The target is a cold shock protein of the CspA family from Aerococcus, a family of small β-barrel proteins that bind single-stranded nucleic acids. The binder is an antibody Fv with a heavy chain (HC) and a light chain (LC), each numbered sequentially and not by an antibody numbering scheme.

Target sequence: MRQYYGIVDSYDEKKGFGFISLPDFPFEEDVFVHASAIQATGQEALIPEQAVRFSIVEGHSGPQAVNVQNDD

Starting design: VH: QVQLQQSGAEVKKPGSSVKVSCKASGGSFSDATISWVRQAPGQGLEWMGGIIVEYDFTNYAQKFQGRVTITADESTSTAYMELSSLRSEDTAVYYCAQEEEGSLALAYWGKGTLVTVSS VL: SYVLTQPPSASGTPGQRVAISCSGSNSNLGKYDVHWYQQLPGAAPKLLIYSDNERPSGVPDRFSGSNSGTSASLAISRLQSEDEADYYCAADDKSQGGPVFGGGTKVTVL

Here is the predicted structure of the unmutated complex.
């Protein structure tokens, strides 16, 4: 799968989802990310401004992130 | 005040499928997260899966992966759960429940739909 | 995945205090928000306690919850006959996108 570089725009720790911006594609919509797509151990959460690498699948309501991992 | 109205009881044969509906009123359905929870006779509560309606994002408990499909229709404010390849062990009451805004707690519950699987 | 364990039963007489424990499959339950549900005979479950210790509107203050970090507890003070029900703890398992439930505790009012 193609990998993308992203910056976490927002993440709701209680609901377990958020959005990742694509700085290389500034006119594209942010990508939805659910906690279940994060490749960290335990109940890890994403942090606003965190750099990530991930792949995109097309969901029925837009792009969704999969295989999300830190980019550092 | 969110209210959840479920479809009526069903009797099914082994190997068939069932589709249970859950109509929501009194809130914003597009902002809802709906879960499906079942309870076999004399047994405890078992989470089957859920849907984040706005993003059409579904998760399923591993036990039901491949047999359960959860969908939502925003035009009718209705969520659906379909369970395929039914077995007698699937005899249970099936509940829909909705999360409270700002938490994962299941604050609103339907009355349940009894599904009986018998030969 | 994460497993929650509850005693299968508890009992008390009217006016007593009853406590129900909820323990996780390892000693990290403090990482989780724990919720409690009451199920009266023949009824759907009802949210009783959320986020370890918060009561929804309409739940009497004789119901209280706690999470010590290694286990959670639901306490029923001034036990009444209408408290005879099944009680379930649940923890948010964000990695699966939904709750895990304990096995339930049947409370009997003697």
């Amino acid at each position: 799968m193609r990998q993308y570089y992203g910056i976490v725009d927002s993440y709701d720790e209680k609901k377990g989802f958020g959005f990742i911006s694509l700085p290389d594609f500034p006119f594209e919509e942010d990508v939805f990310v659910h906690a279940s797509a994060i490749q960290a151990t335990g109940q890890e959460a994403l942090i606003p401004e965190q750099a990530v690498r991930f792949s995109i699948v097309e969901g029925h309501s837009g792009p969704q992130a999969v295989n999300v991992q830190n980019d550092d | 005040q969110v209210q959840l109205q479920q479809s009526g009881a069903e009797v099914k044969k082994p190997g068939s499928s069932v589709k249970v509906s859950c109509k929501a009123s009194g809130g914003s359905f597009s902002d809802a997260t709906i879960s499906w929870v079942r309870q076999a006779p004399g047994q405890g509560l078992e989470w089957m899966g859920g849907i984040i309606v706005e993003y059409d994002f579904t998760n399923y408990a591993q036990k039901f992966q491949g047999r359960v499909t959860i969908t939502a229709d925003e035009s009718t404010s209705t969520a659906y759960m379909e369970l395929s390849s039914l077995r007698s062990e699937d005899t249970a009451v099936y509940y829909c429940a909705q999360e409270e805004e700002g938490s994962l707690a299941l604050a609103y519950w339907g009355k349940g739909t009894l599904v009986t699987v018998s030969s | 995945s994460y497993v929650l364990t509850q005693p299968p039963s508890a009992s008390g007489t009217p006016g007593q205090r009853v406590a129900i424990s909820c323990s996780g499959s390892n000693s990290n339950l403090g990482k989780y928000d724990v919720h409690w549900y009451q199920q009266l005979p023949g009824a759907a479950p009802k949210l009783l306690i959320y986020s370890d210790n918060e009561r929804p509107s309409g739940v009497p203050d004789r119901f209280s919850g706690s999470n010590s970090g290694t286990s959670a507890s639901l306490a029923i003070s001034r036990l009444q006959s209408e408290d005879e029900a099944d009680y379930y703890c649940a923890a948010d398992d964000k990695s699966q996108g939904g709750p895990v439930f304990g096995g339930g505790t049947k409370v009997t009012v003697l």

The site spans an aromatic strand surface (Phe17, Phe19, Phe32 and His34) and an adjoining charged loop (Glu13, Lys14 and Lys15). In the starting design, CDR-H2 covers the aromatic surface and reaches target His60 and Gln64, while CDR-H3 and the light chain meet the loop. All structures and effects described here are computed, and none has been confirmed by experiment.

## Variant 1: LC S95R

The replacement LC S95R greatly improves predicted binding. The original serine in CDR-L3 only grazes target Ser36, whereas arginine donates a hydrogen bond to the backbone of Ile38 and rests against Ala40. Its length and its guanidinium group probably let it engage a stretch of target backbone that serine cannot reach. The variant becomes the running best.

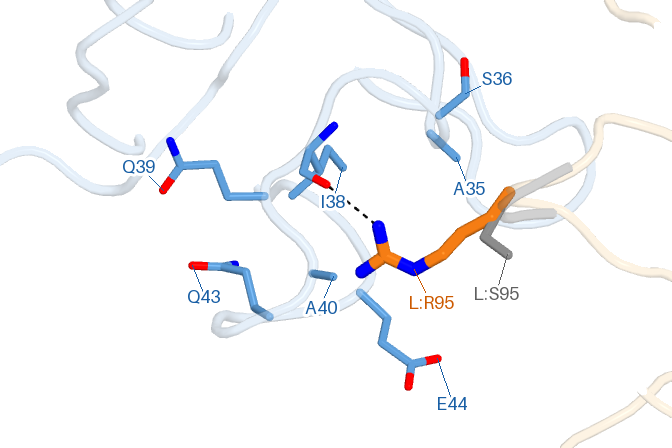
LC S95R beside target Ser36, Ile38 and Ala40, with the old side chain in gray, the new one in orange and target residues in blue. The close-ups each come from a single predicted structure, whose polar contacts are dashed; the text goes by what most predictions agree on, which may be fewer bonds.

## Variant 2: HC Y55S/F57I

With HC Y55S/F57I, predicted binding is sharply reduced. In the running best, HC Tyr55 lies against target Phe17, Phe19 and Phe32, and HC Phe57 against Phe32, His34 and Gln64. The variant cannot be placed reliably on the target, so its contacts are unknown. Removing both CDR-H2 rings plausibly leaves the aromatic surface poorly covered, although the share of each replacement is unresolved. Neither is kept.

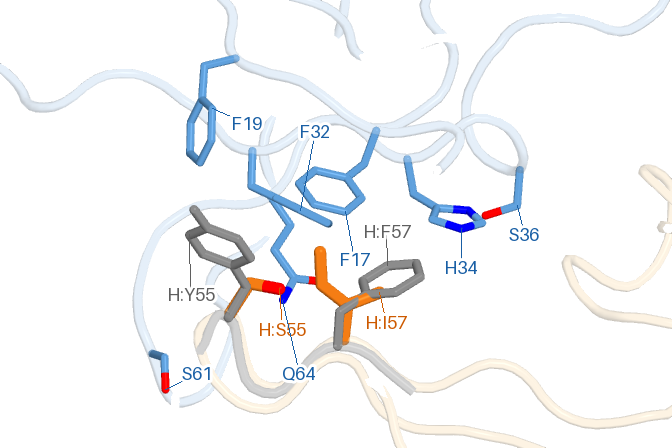
HC Y55S/F57I laid onto the earlier design's pose, near target Phe17, Phe19, Phe32, His34 and Gln64.

## Variant 3: HC G102M, LC D33F

Combining HC G102M with LC D33F is expected to reduce affinity severely. HC Gly102 in CDR-H3 lightly brushes target Lys14 and Lys15, and LC Asp33 in CDR-L1 forms a salt bridge with Lys14. No dependable model of the new complex emerges. Phenylalanine cannot supply the charge pairing, and methionine adds bulk to a loop position that had no side chain, so either could be responsible. Both are discarded.

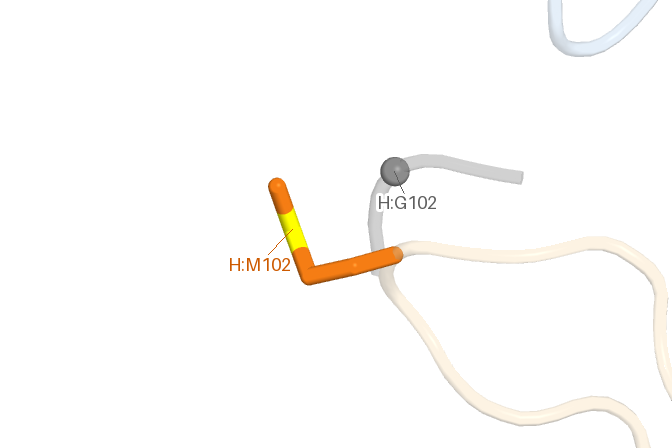
HC G102M, with no target residue close enough to be drawn.

## Variant 4: LC R95K

Predicted binding is reduced by LC R95K. Lysine retains the hydrogen bond to the target Ile38 backbone but loses the contact that arginine makes with Ala40. Since both residues are positively charged, charge alone does not seem to account for the advantage of arginine. Its broad, flat guanidinium group probably fits this surface better than the compact amine of lysine. Arg95 stays.

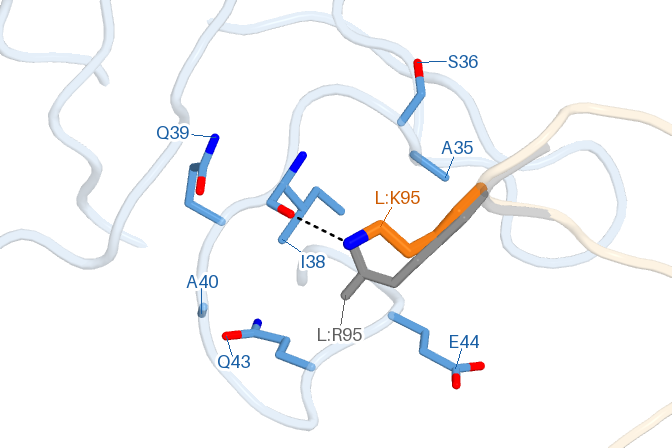
LC R95K near target Ile38 and Ala40.

## Variant 5: HC F57N

HC F57N causes a large fall in predicted binding. The phenylalanine ring ordinarily contacts target Phe32, His34 and Gln64, and with asparagine in its place the binding mode becomes uncertain. A small polar amide is probably a poor substitute for a ring on this surface. Unlike variant 2, this one isolates position 57 and shows that changing it alone can unsettle the modelled complex. Phe57 is retained.

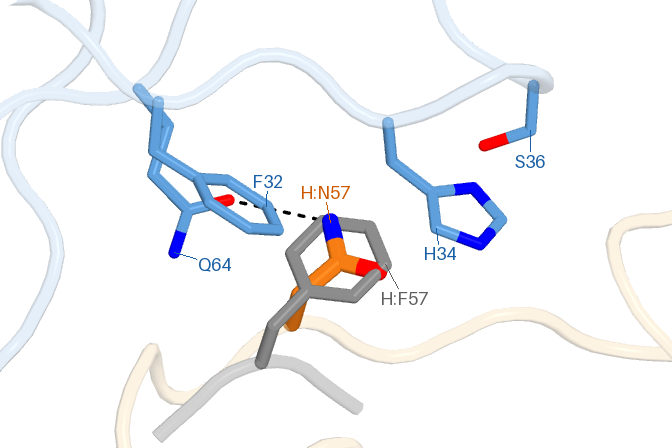
HC F57N near target Phe32, His34 and Gln64.

## Variant 6: HC N59L

The replacement HC N59L is expected to reduce affinity. Asparagine at this CDR-H2 position forms a hydrogen bond with target His34, which leucine trades for nonpolar contact with His34 and Ser36. Further away, target Lys15 loses its salt bridge with HC Glu99 and its backbone hydrogen bonds with HC Glu100 and Ser103. This suggests that leucine shifts how the Fv sits, at a cost that the new packing does not repay. The running best keeps Asn59.

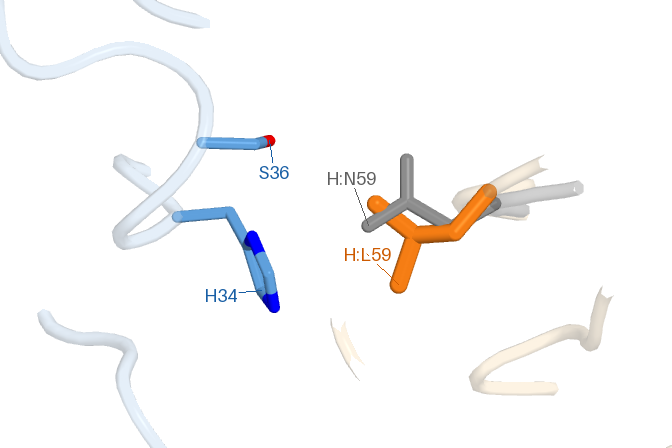
HC N59L beside target His34 and Ser36.

## Variant 7: HC E101I/S103N

Predicted binding drops steeply with HC E101I/S103N. Glu101 makes only marginal contact with target Lys15, and isoleucine makes no persistent contact with the target. Ser103 has a backbone hydrogen bond with Lys15, whereas asparagine merely skims Lys14. The interactions of HC Glu99 and Glu100 with Lys15 also disappear. The pair may distort CDR-H3 or make it less attractive to a positive charge, but the two effects cannot be separated. Neither replacement is carried forward.

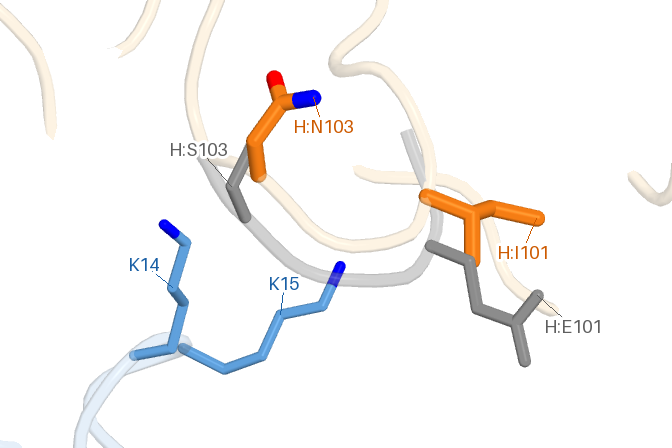
HC E101I/S103N near target Lys14 and Lys15.

## Variant 8: LC K94L

LC K94L improves predicted binding. The CDR-L3 lysine forms a hydrogen bond with the target Glu13 backbone and lies along Glu13 and Lys14. Leucine gives up that bond and makes only light contacts, spread over Glu13 to Gly16, His34 and Ala35. These contacts do not by themselves explain the gain. Possibly a nonpolar side chain is easier to bury here, and it also removes a positive charge from the vicinity of target Lys14 and Lys15. Leu94 joins Arg95 in the running best.

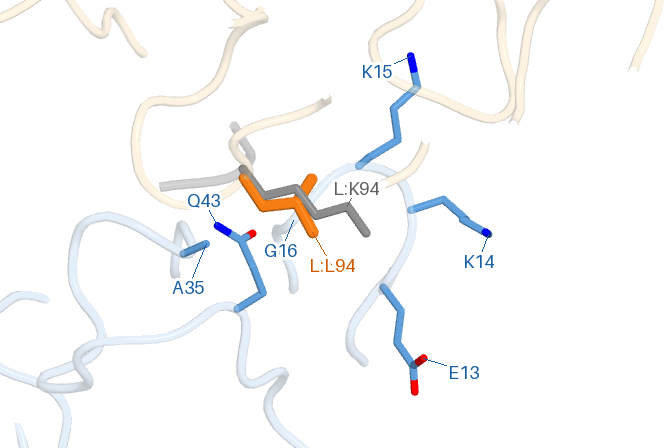
LC K94L beside target Glu13, Lys14, Lys15, Gly16 and Ala35.

## Variant 9: HC S103T/L104A

For HC S103T/L104A, predicted binding is greatly reduced. Both original residues engage target Lys15, Ser103 through a backbone hydrogen bond and Leu104 through packing, and the variant has no trustworthy placement on the target. Alanine offers much less surface to the aliphatic part of the lysine, while the β-branch of threonine could alter the loop conformation. Either explanation remains an inference, and both original residues are kept.

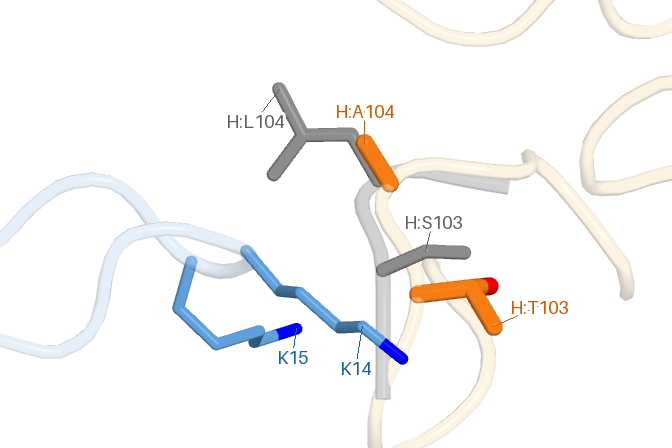
HC S103T/L104A near target Lys14 and Lys15.

## Variant 10: HC Y55N

Affinity is expected to fall with HC Y55N. Tyrosine spans target Phe17, Phe19 and Phe32, but asparagine reaches only Phe32. The loss probably reflects poorer coverage of the aromatic surface. It is smaller than that from asparagine at position 57, which suggests that the complex depends even more on HC Phe57. Tyr55 remains in place.

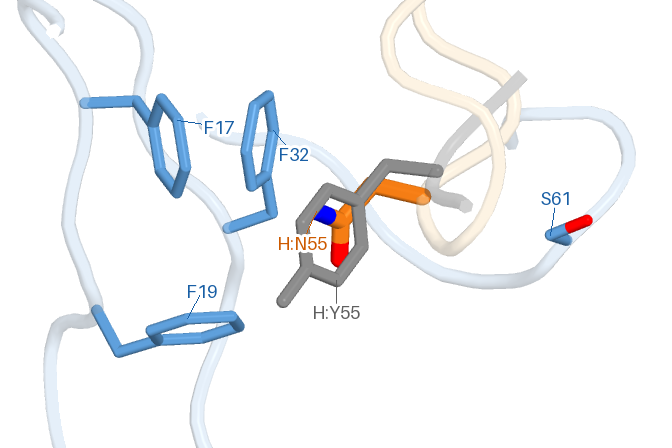
HC Y55N facing target Phe17, Phe19 and Phe32.

## Variant 11: HC E99L, LC L94K

Together, HC E99L and LC L94K reduce predicted binding by a wide margin. Leucine at HC position 99 abolishes the salt bridge with target Lys15 and finds no lasting contact, and the backbone hydrogen bonds of HC Glu100 and Ser103 with Lys15 are lost too. The restored LC lysine again bonds to the Glu13 backbone and lies against Lys14. Variant 8 already shows lysine to be the less favored residue there, but the larger decline here suggests an added cost from losing the acid. The running best stands.

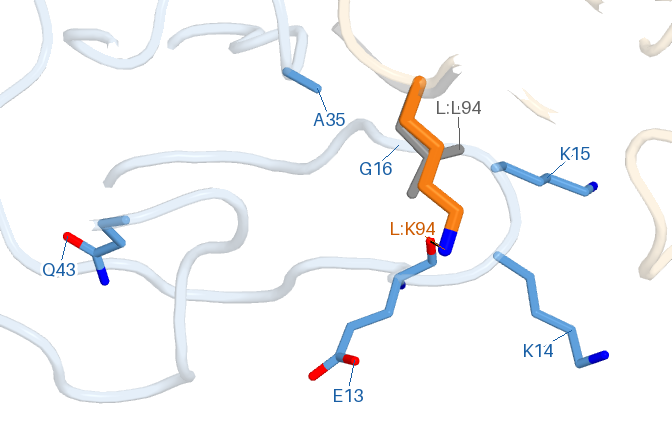
LC L94K beside target Glu13, Lys14 and Gly16.

## Variant 12: LC E54K

Predicted binding is essentially unchanged by LC E54K. Neither glutamate nor lysine at this CDR-L2 position makes a sustained contact with the target. The charge reversal is probably tolerated because it lies outside the interface, and it is not adopted.

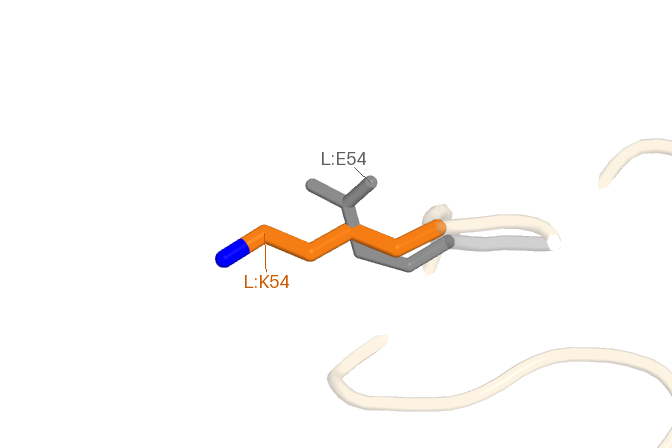
LC E54K, with no target residue near enough to be shown.

## Variant 13: HC E99D/G102D

The pair HC E99D/G102D is expected to enhance affinity. Asp99 preserves the salt bridge with target Lys15 on a shorter side chain. Asp102 only grazes Lys14, where glycine was in faint contact with Lys14 and Lys15. In addition, LC Leu94 now settles against target Gly16. Extra negative charge near the lysines or a slightly closer fit could underlie the gain, but neither replacement can be credited alone. Both enter the running best.

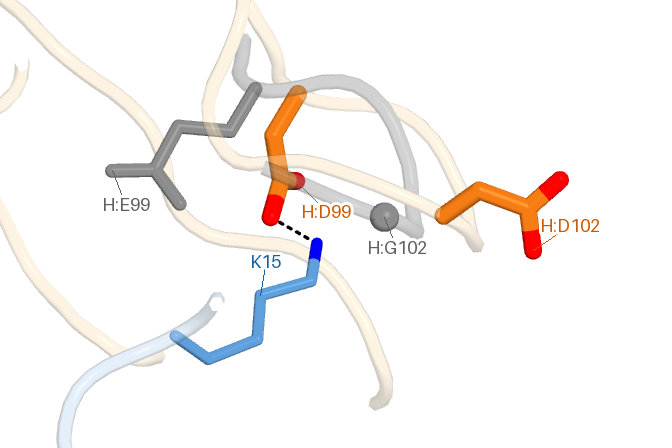
HC E99D/G102D with target Lys15.

## Variant 14: LC Y32H/L94K

LC Y32H/L94K reduces predicted binding. Tyr32 in CDR-L1 rests against target Gln43, a contact that histidine does not maintain. Lysine at position 94 exchanges the packing against Gly16 for a hydrogen bond to the Glu13 backbone. Elsewhere, HC Leu104 gains contact with target Lys14 as LC Asp33 loses its packing there, and LC Arg95 gains a hydrogen bond to the Gln43 backbone. The return of lysine could account for the decline, so the cost of histidine is uncertain. Neither replacement is retained.

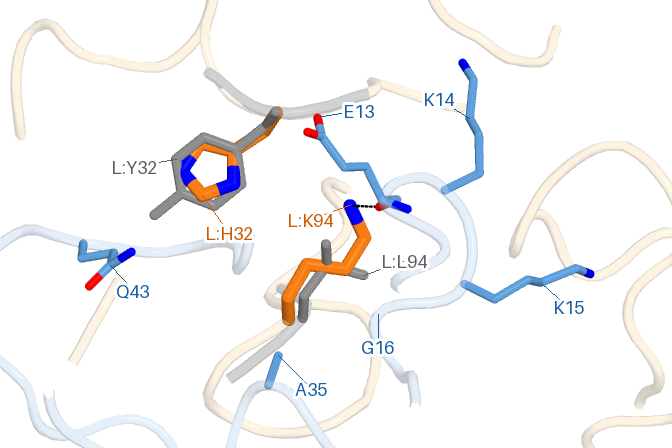
LC Y32H/L94K near target Glu13, Gly16 and Gln43.

## Variant 15: LC L94Q

With LC L94Q, predicted binding is reduced. Glutamine forms hydrogen bonds with the backbone of target Glu13 and Lys14 in place of the leucine contact with Gly16. The changes around HC Leu104, LC Asp33 and LC Arg95 seen in variant 14 recur, and LC Lys31 gains a salt bridge with target Glu44. These added polar interactions bring no net benefit. Because neutral glutamine also falls short of leucine, removing a positive charge is unlikely to be the whole explanation for variant 8, and nonpolar fit probably matters. Leu94 is kept.

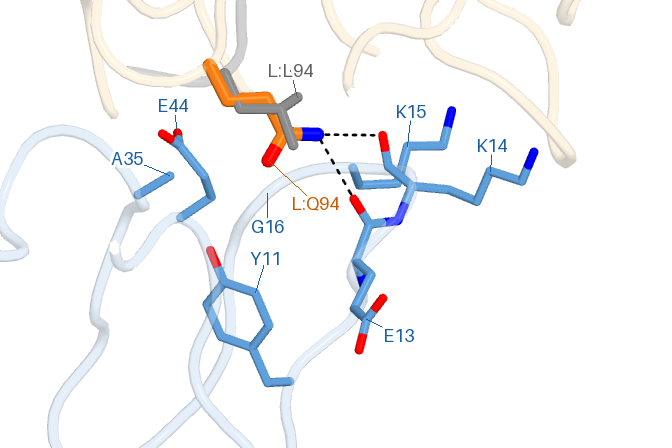
LC L94Q beside target Glu13, Lys14, Gly16 and Glu44.

## Variant 16: LC D33E

LC D33E leaves predicted binding about the same. Glutamate, like aspartate, lies against target Lys14 and forms a salt bridge with it, and HC Leu104 picks up a contact with the same lysine. The flexible lysine side chain can probably accommodate an acid of either length. Asp33 stays.

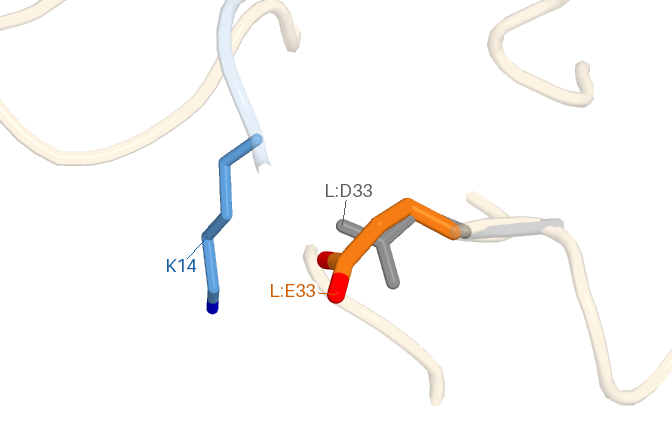
LC D33E beside target Lys14.

## The final design

The best design overall is variant 13, which carries LC K94L/S95R and HC E99D/G102D. Its predicted binding is greatly improved over the start, and its interface is modelled with confidence.

Final design: VH: QVQLQQSGAEVKKPGSSVKVSCKASGGSFSDATISWVRQAPGQGLEWMGGIIVEYDFTNYAQKFQGRVTITADESTSTAYMELSSLRSEDTAVYYCAQDEEDSLALAYWGKGTLVTVSS VL: SYVLTQPPSASGTPGQRVAISCSGSNSNLGKYDVHWYQQLPGAAPKLLIYSDNERPSGVPDRFSGSNSGTSASLAISRLQSEDEADYYCAADDLRQGGPVFGGGTKVTVL

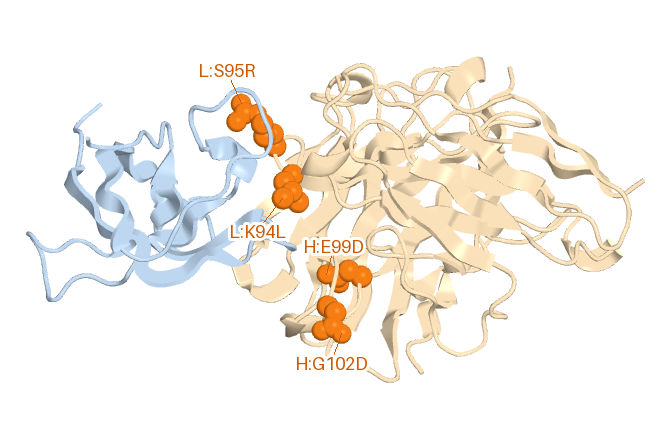
The final complex, with the target in pale blue, the binder in pale orange and the side chains that differ from the start as orange spheres.

## What the target wants from a binder

On the target's aromatic surface, the predictions favor rings at HC positions 55 and 57, with HC Ile52 alongside at Phe17. Small polar replacements fare poorly, especially at position 57. Asparagine is preferred to leucine at HC position 59, although its hydrogen bond with His34 is not evident in the final model.

At the target's lysine loop, the predictions favor acidic partners: HC Asp99 for Lys15, and aspartate or glutamate at LC position 33 for Lys14. HC Glu100 and Ser103 add backbone hydrogen bonds with Lys15, and HC Leu104 adds packing. HC Asp102 is supported only in combination with Asp99. Variants that remove the salt bridges or alter HC Ser103 all do badly, though each carries another replacement as well.

In CDR-L3, the predictions favor leucine at position 94, against target Gly16, over lysine or glutamine despite their hydrogen bonds. At position 95 they favor arginine over serine or lysine, and in the final model it bonds to the backbone of Ile38 and Ala40 and lies against Gly42. LC Lys31, Tyr32 and Asp92 complete this edge at target Gln43. The changes to avoid are those that strip rings from CDR-H2, disturb the hold of CDR-H3 on Lys15, or trade the nonpolar contact at LC position 94 for a polar one.